The target is the major sperm protein (MSP) domain of D2007.2, an uncharacterized protein from Caenorhabditis elegans.

Target sequence: GVTVIPRVARFSIEGGLSTHTLMNHSDNRIAVKITCSDNNMYRVTPVYATVEPGQSLPLHIARITSDLIKRDRLCVNILEADGNKEAREIFKKNANTRAPASINMALEA

The site lies mostly on β-strands and takes in the adjoining loops. It includes the target's Thr3, Ile5 and Pro6, much of the stretch from Thr21 to Asp27, and much of that from Thr50 to Pro58.

The binder is a 123-residue nanobody (VHH) with three variable loops, CDR1 to CDR3. Numbering is sequential along each chain and follows no antibody scheme.

Starting design: EVQLVESGGGLVQPGGSLRLSCAASGFTFSSHPMSWVRQAPGKGLEWVAVILPDGNEKDYVDSVKGRFTISRDNAKKSLYLQMNSLRAEDTAVYYCARYPNPGSPSRKGGRVRGQGTLVTVSS

Computed backbone of the complex, before any changes:
Amino acid sequence: GVTVIPRVARFSIEGGLSTHTLMNHSDNRIAVKITCSDNNMYRVTPVYATVEPGQSLPLHIARITSDLIKRDRLCVNILEADGNKEAREIFKKNANTRAPASINMALEA
Amino acid sequence: EVQLVESGGGLVQPGGSLRLSCAASGFTFSSHPMSWVRQAPGKGLEWVAVILPDGNEKDYVDSVKGRFTISRDNAKKSLYLQMNSLRAEDTAVYYCARYPNPGSPSRKGGRVRGQGTLVTVSS
């Protein structure tokens, strides 16, 4: 399995940065693609990555200054990464053939 | 040398409780995320729970949420799993696992596991 901790990112209306850790608990290399319900409000780094078995990946989420209060979410999309291909390529080549596993993260302001 | 030694497994009836312990040595325990993983008979490894270095952030596989509690004591270099309301499907060998220090740019080595402790839930 894979986890992201914490699963909730909390912000003030002044924006800021939230830091999270993705951990690959499985015995397989994984590819990760992170999508967001509002790409104008939030910026995520990285968007694509690979994570070796037993390794972790820091995730950074930035929110702009805005007094618009709503709930948003990130979807952490996960595919097994057979071979040495880059994550972006893995997701592009498998867009219509493999449904990724997903983890939802809450974005709260 | 990194060592993780699990204990506390045994035979318990459904609905019962056990507390697993993991004694860690050979590394800076307080700098590493720690987890429990398990292997049921004839199955692959399943991650059960994780706890971050400061002990304040935890997560669990859905099947154990509300029943299991992961904790750590950094002064004693020990990791724990309190297992309540045990079910037959919880029968497995449980392993303590250390993750690489997330603050290190070099993720030296992979996840390290101990020898495991057997938990059998049977009436």
């Amino acid at each position: 399995g894979v986890t992201v901790i914490p699963r909730v990112a909390r912000f003030s209306i002044e924006g800021g940065l939230s830091t999270h850790t993705l951990m690959n608990h499985s015995d397989n290399r994984i590819a990760v693609k992170i999508t967001c319900s509002d790409n104008n409000m939030y910026r995520v780094t990285p968007v694509y990555a690979t994570v070796e078995p037993g390794q972790s990946l820091p995730l950074h989420i930035a929110r702009i200054t805005s007094d618009l209060i709503k709930r948003d979410r990130l979807c952490v999309n996960i595919l097994e990464a057979d071979g040495n291909k880059e994550a972006r390529e893995i997701f592009k080549k498998n867009a219509n053939t493999r449904a990724p596993a997903s983890i939802n993260m809450a974005l709260e302001a | 040398e990194v060592q993780l030694v699990e204990s506390g497994g045994g035979l318990v009836q459904p609905g019962g409780s056990l507390r697993l312990s993991c004694a860690a040595s050979g590394f800076t325990f307080s700098s590493h995320p720690m987890s429990w993983v398990r292997q049921a008979p004839g199955k692959g490894l399943e991650w059960v729970a994780v706890i971050l270095p400061d002990g304040n952030e935890k997560d669990y596989v859905d099947s154990v949420k509300g029943r299991f509690t992961i904790s750590r004591d950094n002064a004693k270099k020990s990791l724990y799993l309190q297992m309540n309301s045990l079910r037959a499907e919880d029968t497995a060998v449980y392993y303590c696992a250390r993750y690489p220090n997330p603050g290190s740019p070099s993720r030296k080595g992979g996840r390290v596991r101990g020898q495991g402790t057997l938990v059998t839930v049977s009436s």

All structures and binding effects described here are computed, not measured. The starting design has no reliably predicted position on the target, and it serves as the best design so far until a candidate improves on it.

The first candidate, Glu57Thr/Lys108Arg/Arg111Tyr, appears detrimental to predicted binding. It removes a negative charge from CDR2, while in CDR3 it exchanges one basic residue for another and replaces an arginine with an aromatic ring. Neither design can be placed on the target with confidence, so contacts cannot explain the loss, and no single change can be blamed. The starting design stays.

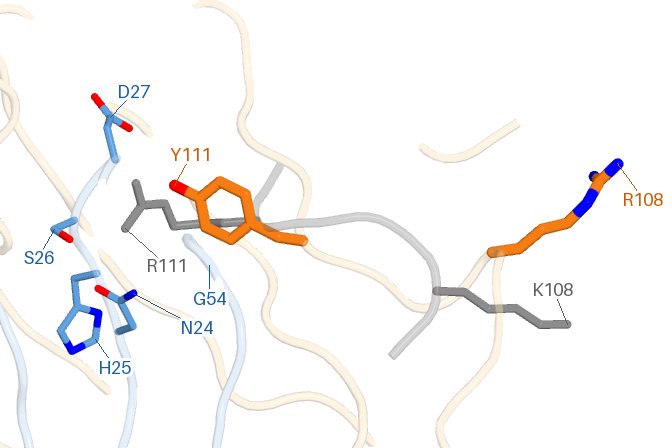
Arg111Tyr and Lys108Arg are shown with target residues Asn24 to Asp27 and Gly54, with old side chains in gray, new ones in orange and the target's residues in blue. Each close-up shows one of several predicted models, with close polar atoms joined by dashes; the description keeps to bonds found in a majority of the models.

Here is what Lys108Arg alone does to this binder: it keeps predicted affinity about the same. The CDR3 side chain remains long and positively charged, and the binding mode remains uncertain. The change is not kept, and the result suggests that the previous loss involves the other two changes.

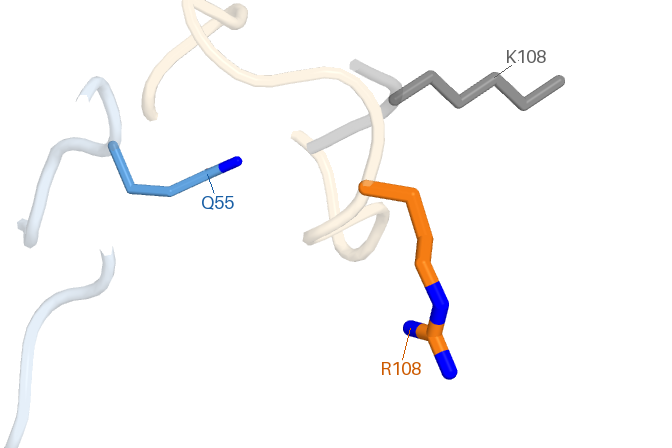
Lys108Arg is shown with the target's Gln55.

In the Gly110Gln variant, computed recognition of the target is essentially unchanged. Glutamine adds a polar side chain to CDR3 and allows fewer backbone conformations than glycine, but the nanobody still finds no dependable placement. Gly110 stays.

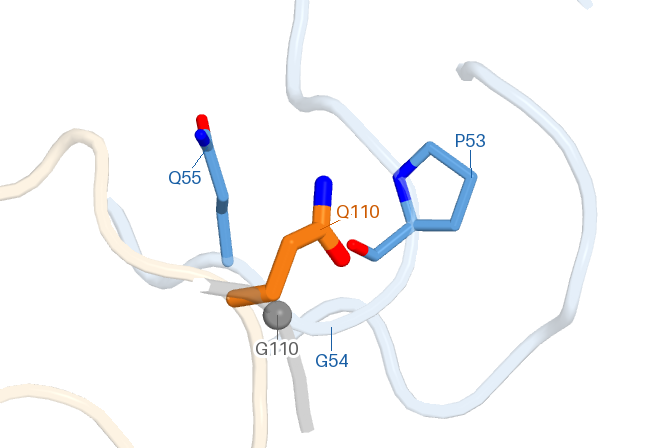
Gly110Gln is shown with the target's Pro53, Gly54 and Gln55.

The predicted effect of Pro100Thr on binding is positive. The nanobody now takes up a defined position, in which the backbone of Thr100 in CDR3 hydrogen-bonds to the backbones of the target's Gly54 and Ser56, and also to the Ser56 side chain.

Proline has no backbone NH to donate, and its ring restricts the shape of the chain. Replacing it probably frees CDR3 to pair with the target strand, so the gain may owe more to losing proline than to acquiring threonine. This candidate becomes the best design so far.

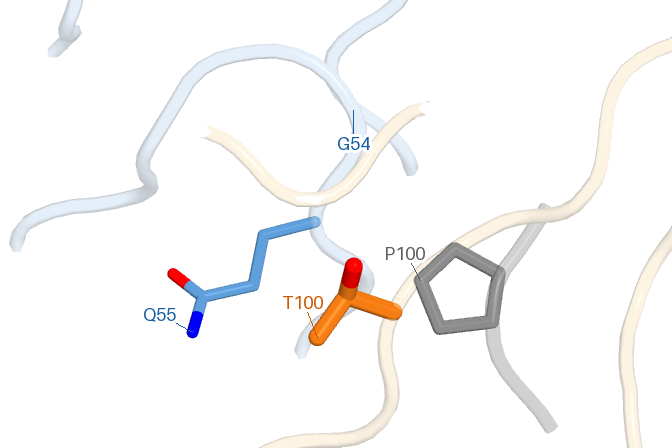
Pro100Thr is shown with the target's Gly54 and Gln55.

Leu52Lys/Lys58Phe, both in CDR2, is expected to leave binding as it is. Leu52 rests against the target's Ile5, Thr21 and Met23, whereas Lys52 makes a hydrogen bond to the Ile5 backbone. Position 58 only grazes Ile5 with either side chain.

Nearby, the binder's Glu57 shifts from the target's Ile5 to Pro6. Thr100 gains contact with the target's Gln55 and now bonds to the Ser56 backbone through its side chain instead of its main chain. These exchanges may roughly cancel, and neither change is kept.

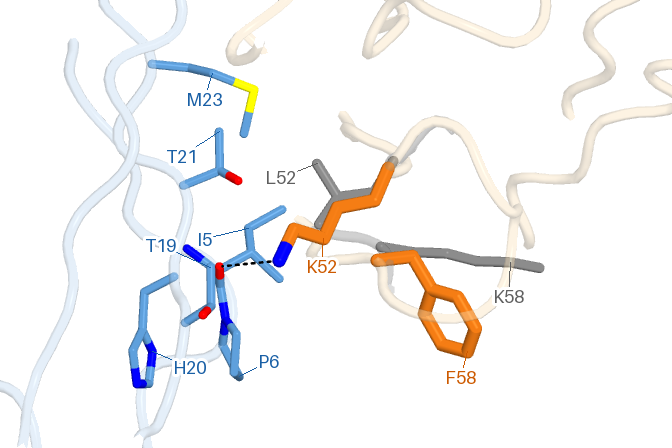
Leu52Lys/Lys58Phe is shown with target residues including Ile5, Pro6, Thr21 and Met23.

According to the structural model, Glu57Phe/Arg107Leu leaves binding to the target about the same. In CDR2, Phe57 covers the target's Ile5 and Pro6, where glutamate meets only Ile5. In CDR3, Arg107 just brushes the target's Asn84, and leucine finds no lasting partner. The binder's Arg111 gains contact with the target's Gly54, but its Asp59 loses contact with Ile5. The added hydrophobic surface seems to redistribute packing without improving it, and the pair is set aside.

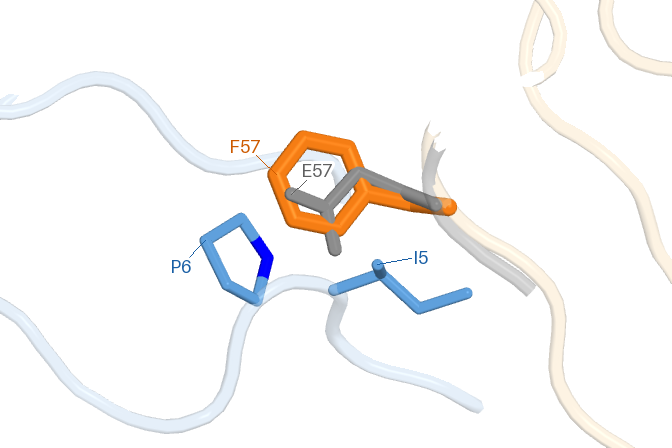
Glu57Phe is shown with the target's Ile5 and Pro6.

Asp59Thr appears beneficial to modelled binding. This CDR2 position lies against the target's Thr3 and Ile5 both before and after, so the contacts alone do not explain the gain. A neutral side chain with a methyl group may sit more comfortably on those residues in this design than a carboxylate does. The best design so far now carries Asp59Thr and Pro100Thr.

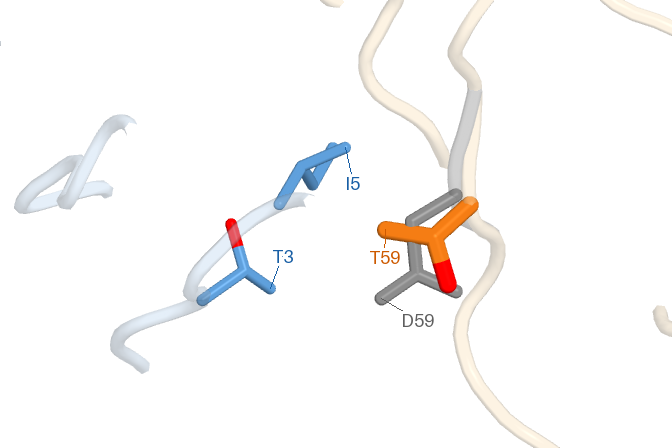
Asp59Thr is shown with the target's Thr3 and Ile5.

Here is what Tyr99His does to this binder: it sharply lowers predicted affinity. Tyr99 in CDR3 fits against the target's Met23, His25 and Gly54 and hydrogen-bonds to His25, linking two stretches of the site. With histidine, the nanobody no longer has a trustworthy placement. The smaller ring probably cannot span the same space or reach as far as the tyrosine hydroxyl. Tyr99 stays.

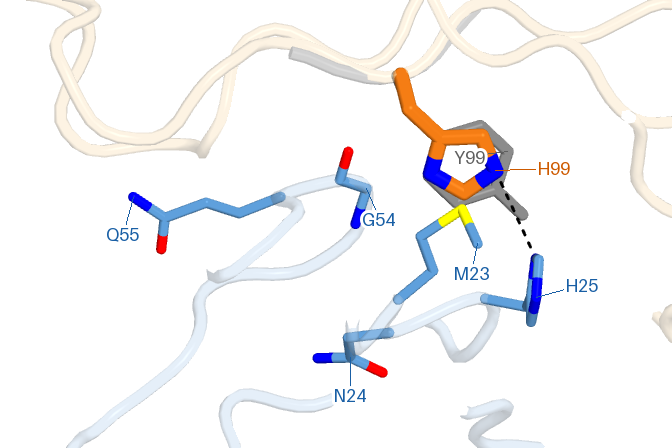
Tyr99His is shown with target residues Met23 to His25, Gly54 and Gln55.

In the Pro102Ala variant, predicted recognition of the target is much the same. Pro102 in CDR3 sits against the target's Thr21 and Ser56. Alanine instead meets Gln55 and Leu57 and forms a main-chain hydrogen bond with Ser56, in keeping with its newly available NH. The binder's Asn101 also bonds to Ser56, and its Arg111 reaches the target's His25. These additions bring no clear advantage, perhaps because proline's own packing and rigidity are lost, and the candidate is not adopted.

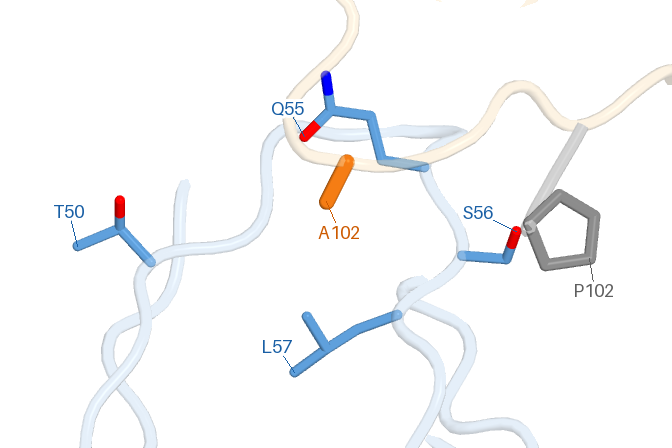
Pro102Ala is shown with the target's Thr50 and Gln55 to Leu57, with the old binder laid onto the new pose.

The computed effect of Val50Lys/Glu57Trp/Tyr99His on binding is strongly negative. Beforehand, Val50 in CDR2 nestles against the target's Met23 and His25, Tyr99 shares those partners, and Glu57 lies on the target's Ile5. Afterwards, no reliable binding mode remains. A charged lysine is plausibly a poor fit for a packed valine position, but Tyr99His alone already causes a large predicted loss, so the other two changes cannot be judged separately. None is kept.

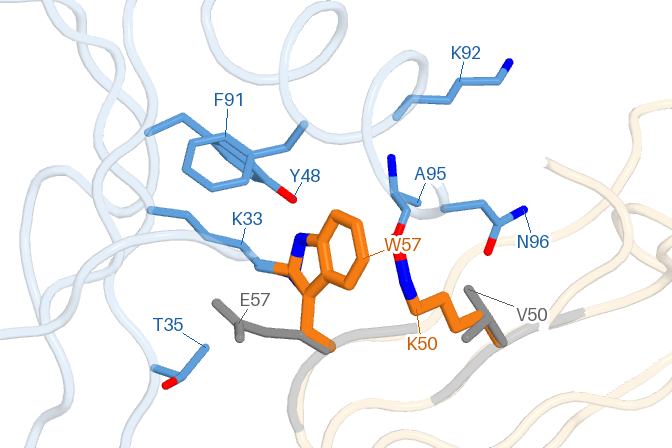
Glu57Trp and Val50Lys are shown with target residues including Lys33, Tyr48, Phe91 and Lys92, with the old binder laid onto the new pose.

Glu57Gln/Thr59Asp/Pro102Ala is expected to improve binding. Gln57 keeps the contact with the target's Ile5 while shedding a negative charge. Position 59 returns to its original aspartate, which stays on Ile5, leaves Thr3 and forms a salt bridge with the target's Arg7. Ala102 again trades proline's contacts for packing against Gln55 and Leu57 and a backbone bond to Ser56.

Tested singly, Pro102Ala is neutral and threonine is preferred at position 59, so the gain may come from Gln57 or from the combination. All three changes go forward, leaving the best design so far with Glu57Gln/Pro100Thr/Pro102Ala relative to the start.

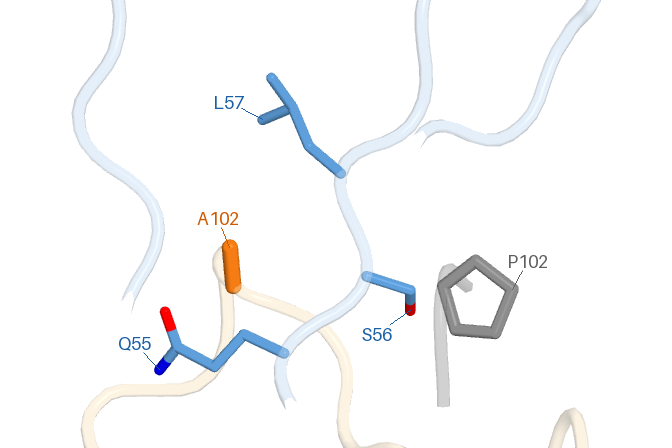
Pro102Ala is shown with the target's Gln55, Ser56 and Leu57, with the old binder laid onto the new pose.

According to the structural model, Pro33Val/Asn101Leu increases binding to the target. In CDR1, valine takes over proline's contact with the target's Met23. In CDR3, Asn101 only skims the target's Gln55, Ser56 and Pro58, whereas leucine settles against Pro58. The binder's Leu52 loses its contact with the target's Thr21. Both new side chains are nonpolar and meet nonpolar partners, and this candidate alone cannot say which matters more. Both join the best design so far.

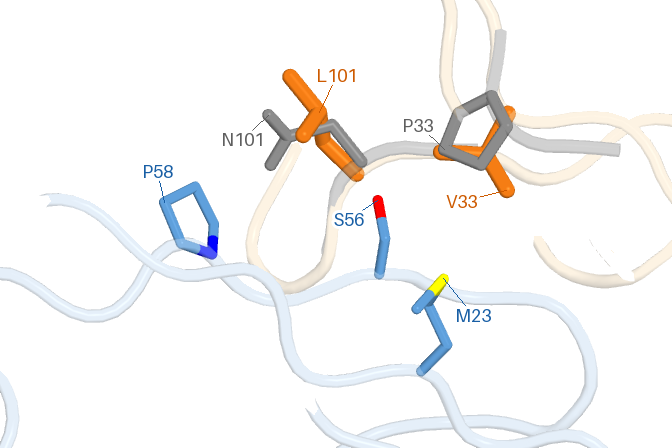
Pro33Val/Asn101Leu is shown with the target's Met23, Ser56 and Pro58.

Val33Ala/Leu101Thr appears detrimental to computed binding. Alanine hardly reaches the target's Met23, while threonine preserves the contact with Pro58. The binder's Leu52 regains the target's Thr21, and its Arg111 loses a hydrogen bond to the target's Ser26 backbone. Thinner packing around Met23 is a plausible cause, although the two changes are not separated here. Val33 and Leu101 stay.

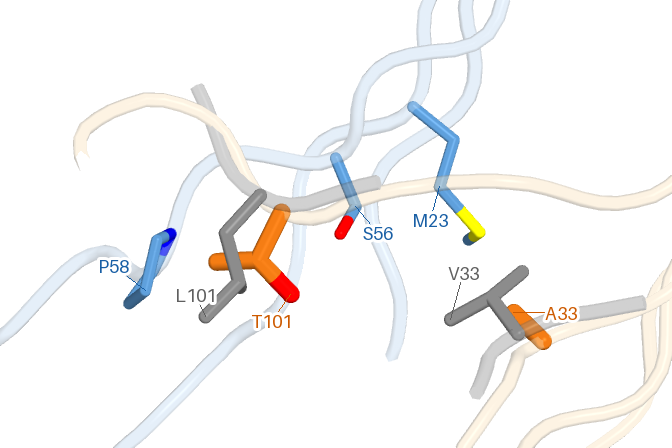
Val33Ala/Leu101Thr is shown with the target's Met23, Ser56 and Pro58.

Here is what the reversion Leu101Asn does to this binder: it leaves predicted affinity about level. Packing against the target's Pro58 gives way to a hydrogen bond with Ser56. Further along CDR3, Gly110 pairs with the target's Pro53 backbone, and Arg107 gains a salt bridge to the target's Glu86 while approaching the like-charged Arg29.

Since leucine can be removed at no evident cost, Val33 is the likelier source of the gain from Pro33Val/Asn101Leu. The best design so far keeps Leu101.

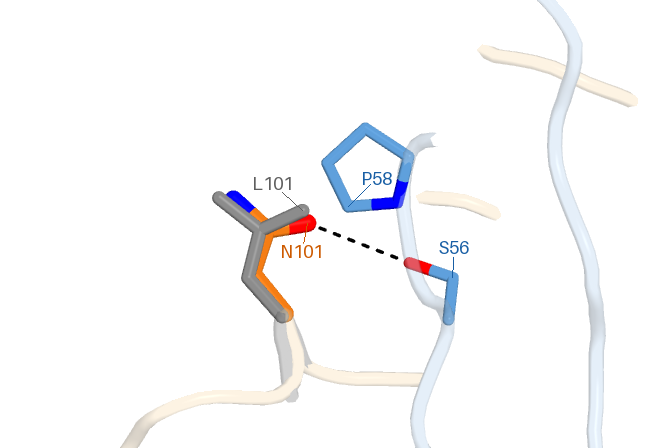
Leu101Asn is shown with the target's Ser56 and Pro58.

In the Tyr99His variant of the best design so far, modelled recognition of the target is poorer. This time the complex remains defined: histidine lies against the target's Met23 and Gly54 and bonds to the Gly54 backbone, but tyrosine's packing and hydrogen bond with His25 are gone. The binder's Leu101 backbone gains a bond to the target's Gln55, and its Arg107 forms a salt bridge with the target's Glu52 while nearing Arg29.

The loss is milder than before, perhaps because the surrounding interface now gives more support. Both results suggest that reaching His25 matters, and Tyr99 is retained.

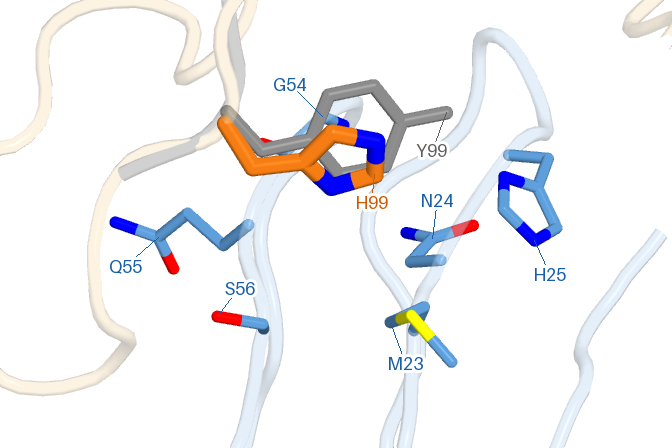
Tyr99His is shown with target residues Met23 to His25 and Gly54 to Ser56.

The predicted effect of Gln57Glu on binding is probably negative. Both side chains rest on the target's Ile5, and the only new contact is between the binder's Ser106 and the target's Glu52, so the contacts offer little explanation. A neutral amide may suit this nonpolar spot better than a carboxylate, though the level result for Glu57Phe/Arg107Leu warns that removing the charge is not always enough. Gln57 stays.

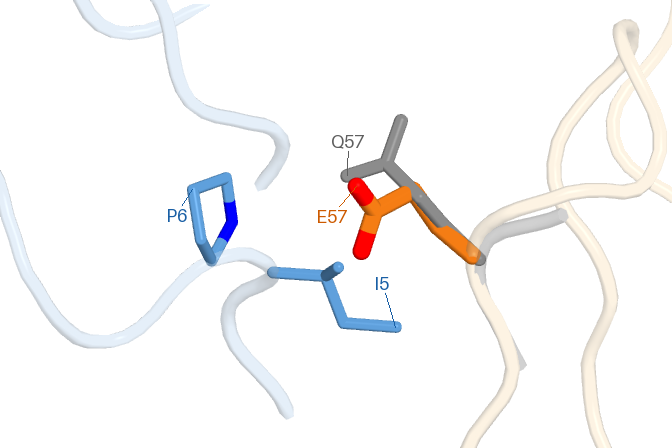
Gln57Glu is shown with the target's Ile5 and Pro6.

The best design overall is Pro33Val/Glu57Gln/Pro100Thr/Asn101Leu/Pro102Ala. It is predicted to bind far better than the starting design, and its interface is modelled with confidence.

Final design: EVQLVESGGGLVQPGGSLRLSCAASGFTFSSHVMSWVRQAPGKGLEWVAVILPDGNQKDYVDSVKGRFTISRDNAKKSLYLQMNSLRAEDTAVYYCARYTLAGSPSRKGGRVRGQGTLVTVSS

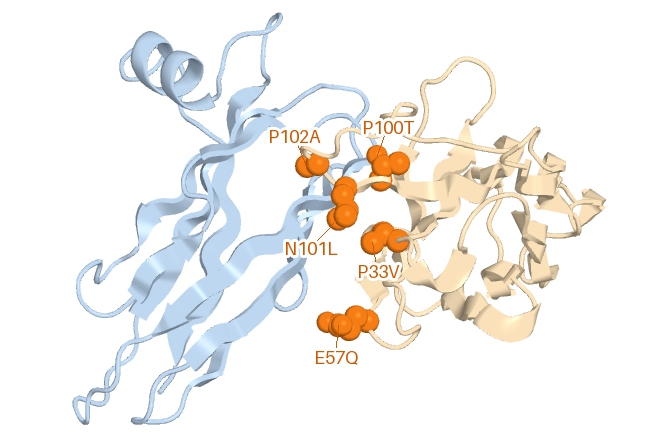
The whole final complex is shown with the target in pale blue, the binder in pale orange and the side chains that differ from the start as orange spheres.

Against this target, the predictions favor a CDR3 whose backbone can pair with the target's Gly54 and Ser56. Thr100 and Ala102 supply that pairing, and replacing proline at position 100 has the clearest support. Beside them, tyrosine is favored at position 99, where it both touches and hydrogen-bonds to the target's His25, while position 101 accepts leucine or asparagine. The binder's Arg111 bonds to the target's backbone at His25 and Ser26 and forms a salt bridge with Asp27, although it is never changed in isolation.

The predictions also favor nonpolar cover for the target's Met23, provided by the binder's Val33, Val50 and Leu52, with framework Trp47 against the target's Thr3 and His25. Near the target's Ile5, glutamine is probably preferable to glutamate at position 57, and the choice of threonine or aspartate at position 59 may depend on the surrounding residues.

The clearest things to avoid are proline at position 100 and histidine at position 99. Alanine at position 33 and lysine at position 50 are also suspect, though only on the evidence of combined changes, and no candidate that adds an aromatic ring at position 57 or 58 improves predicted binding.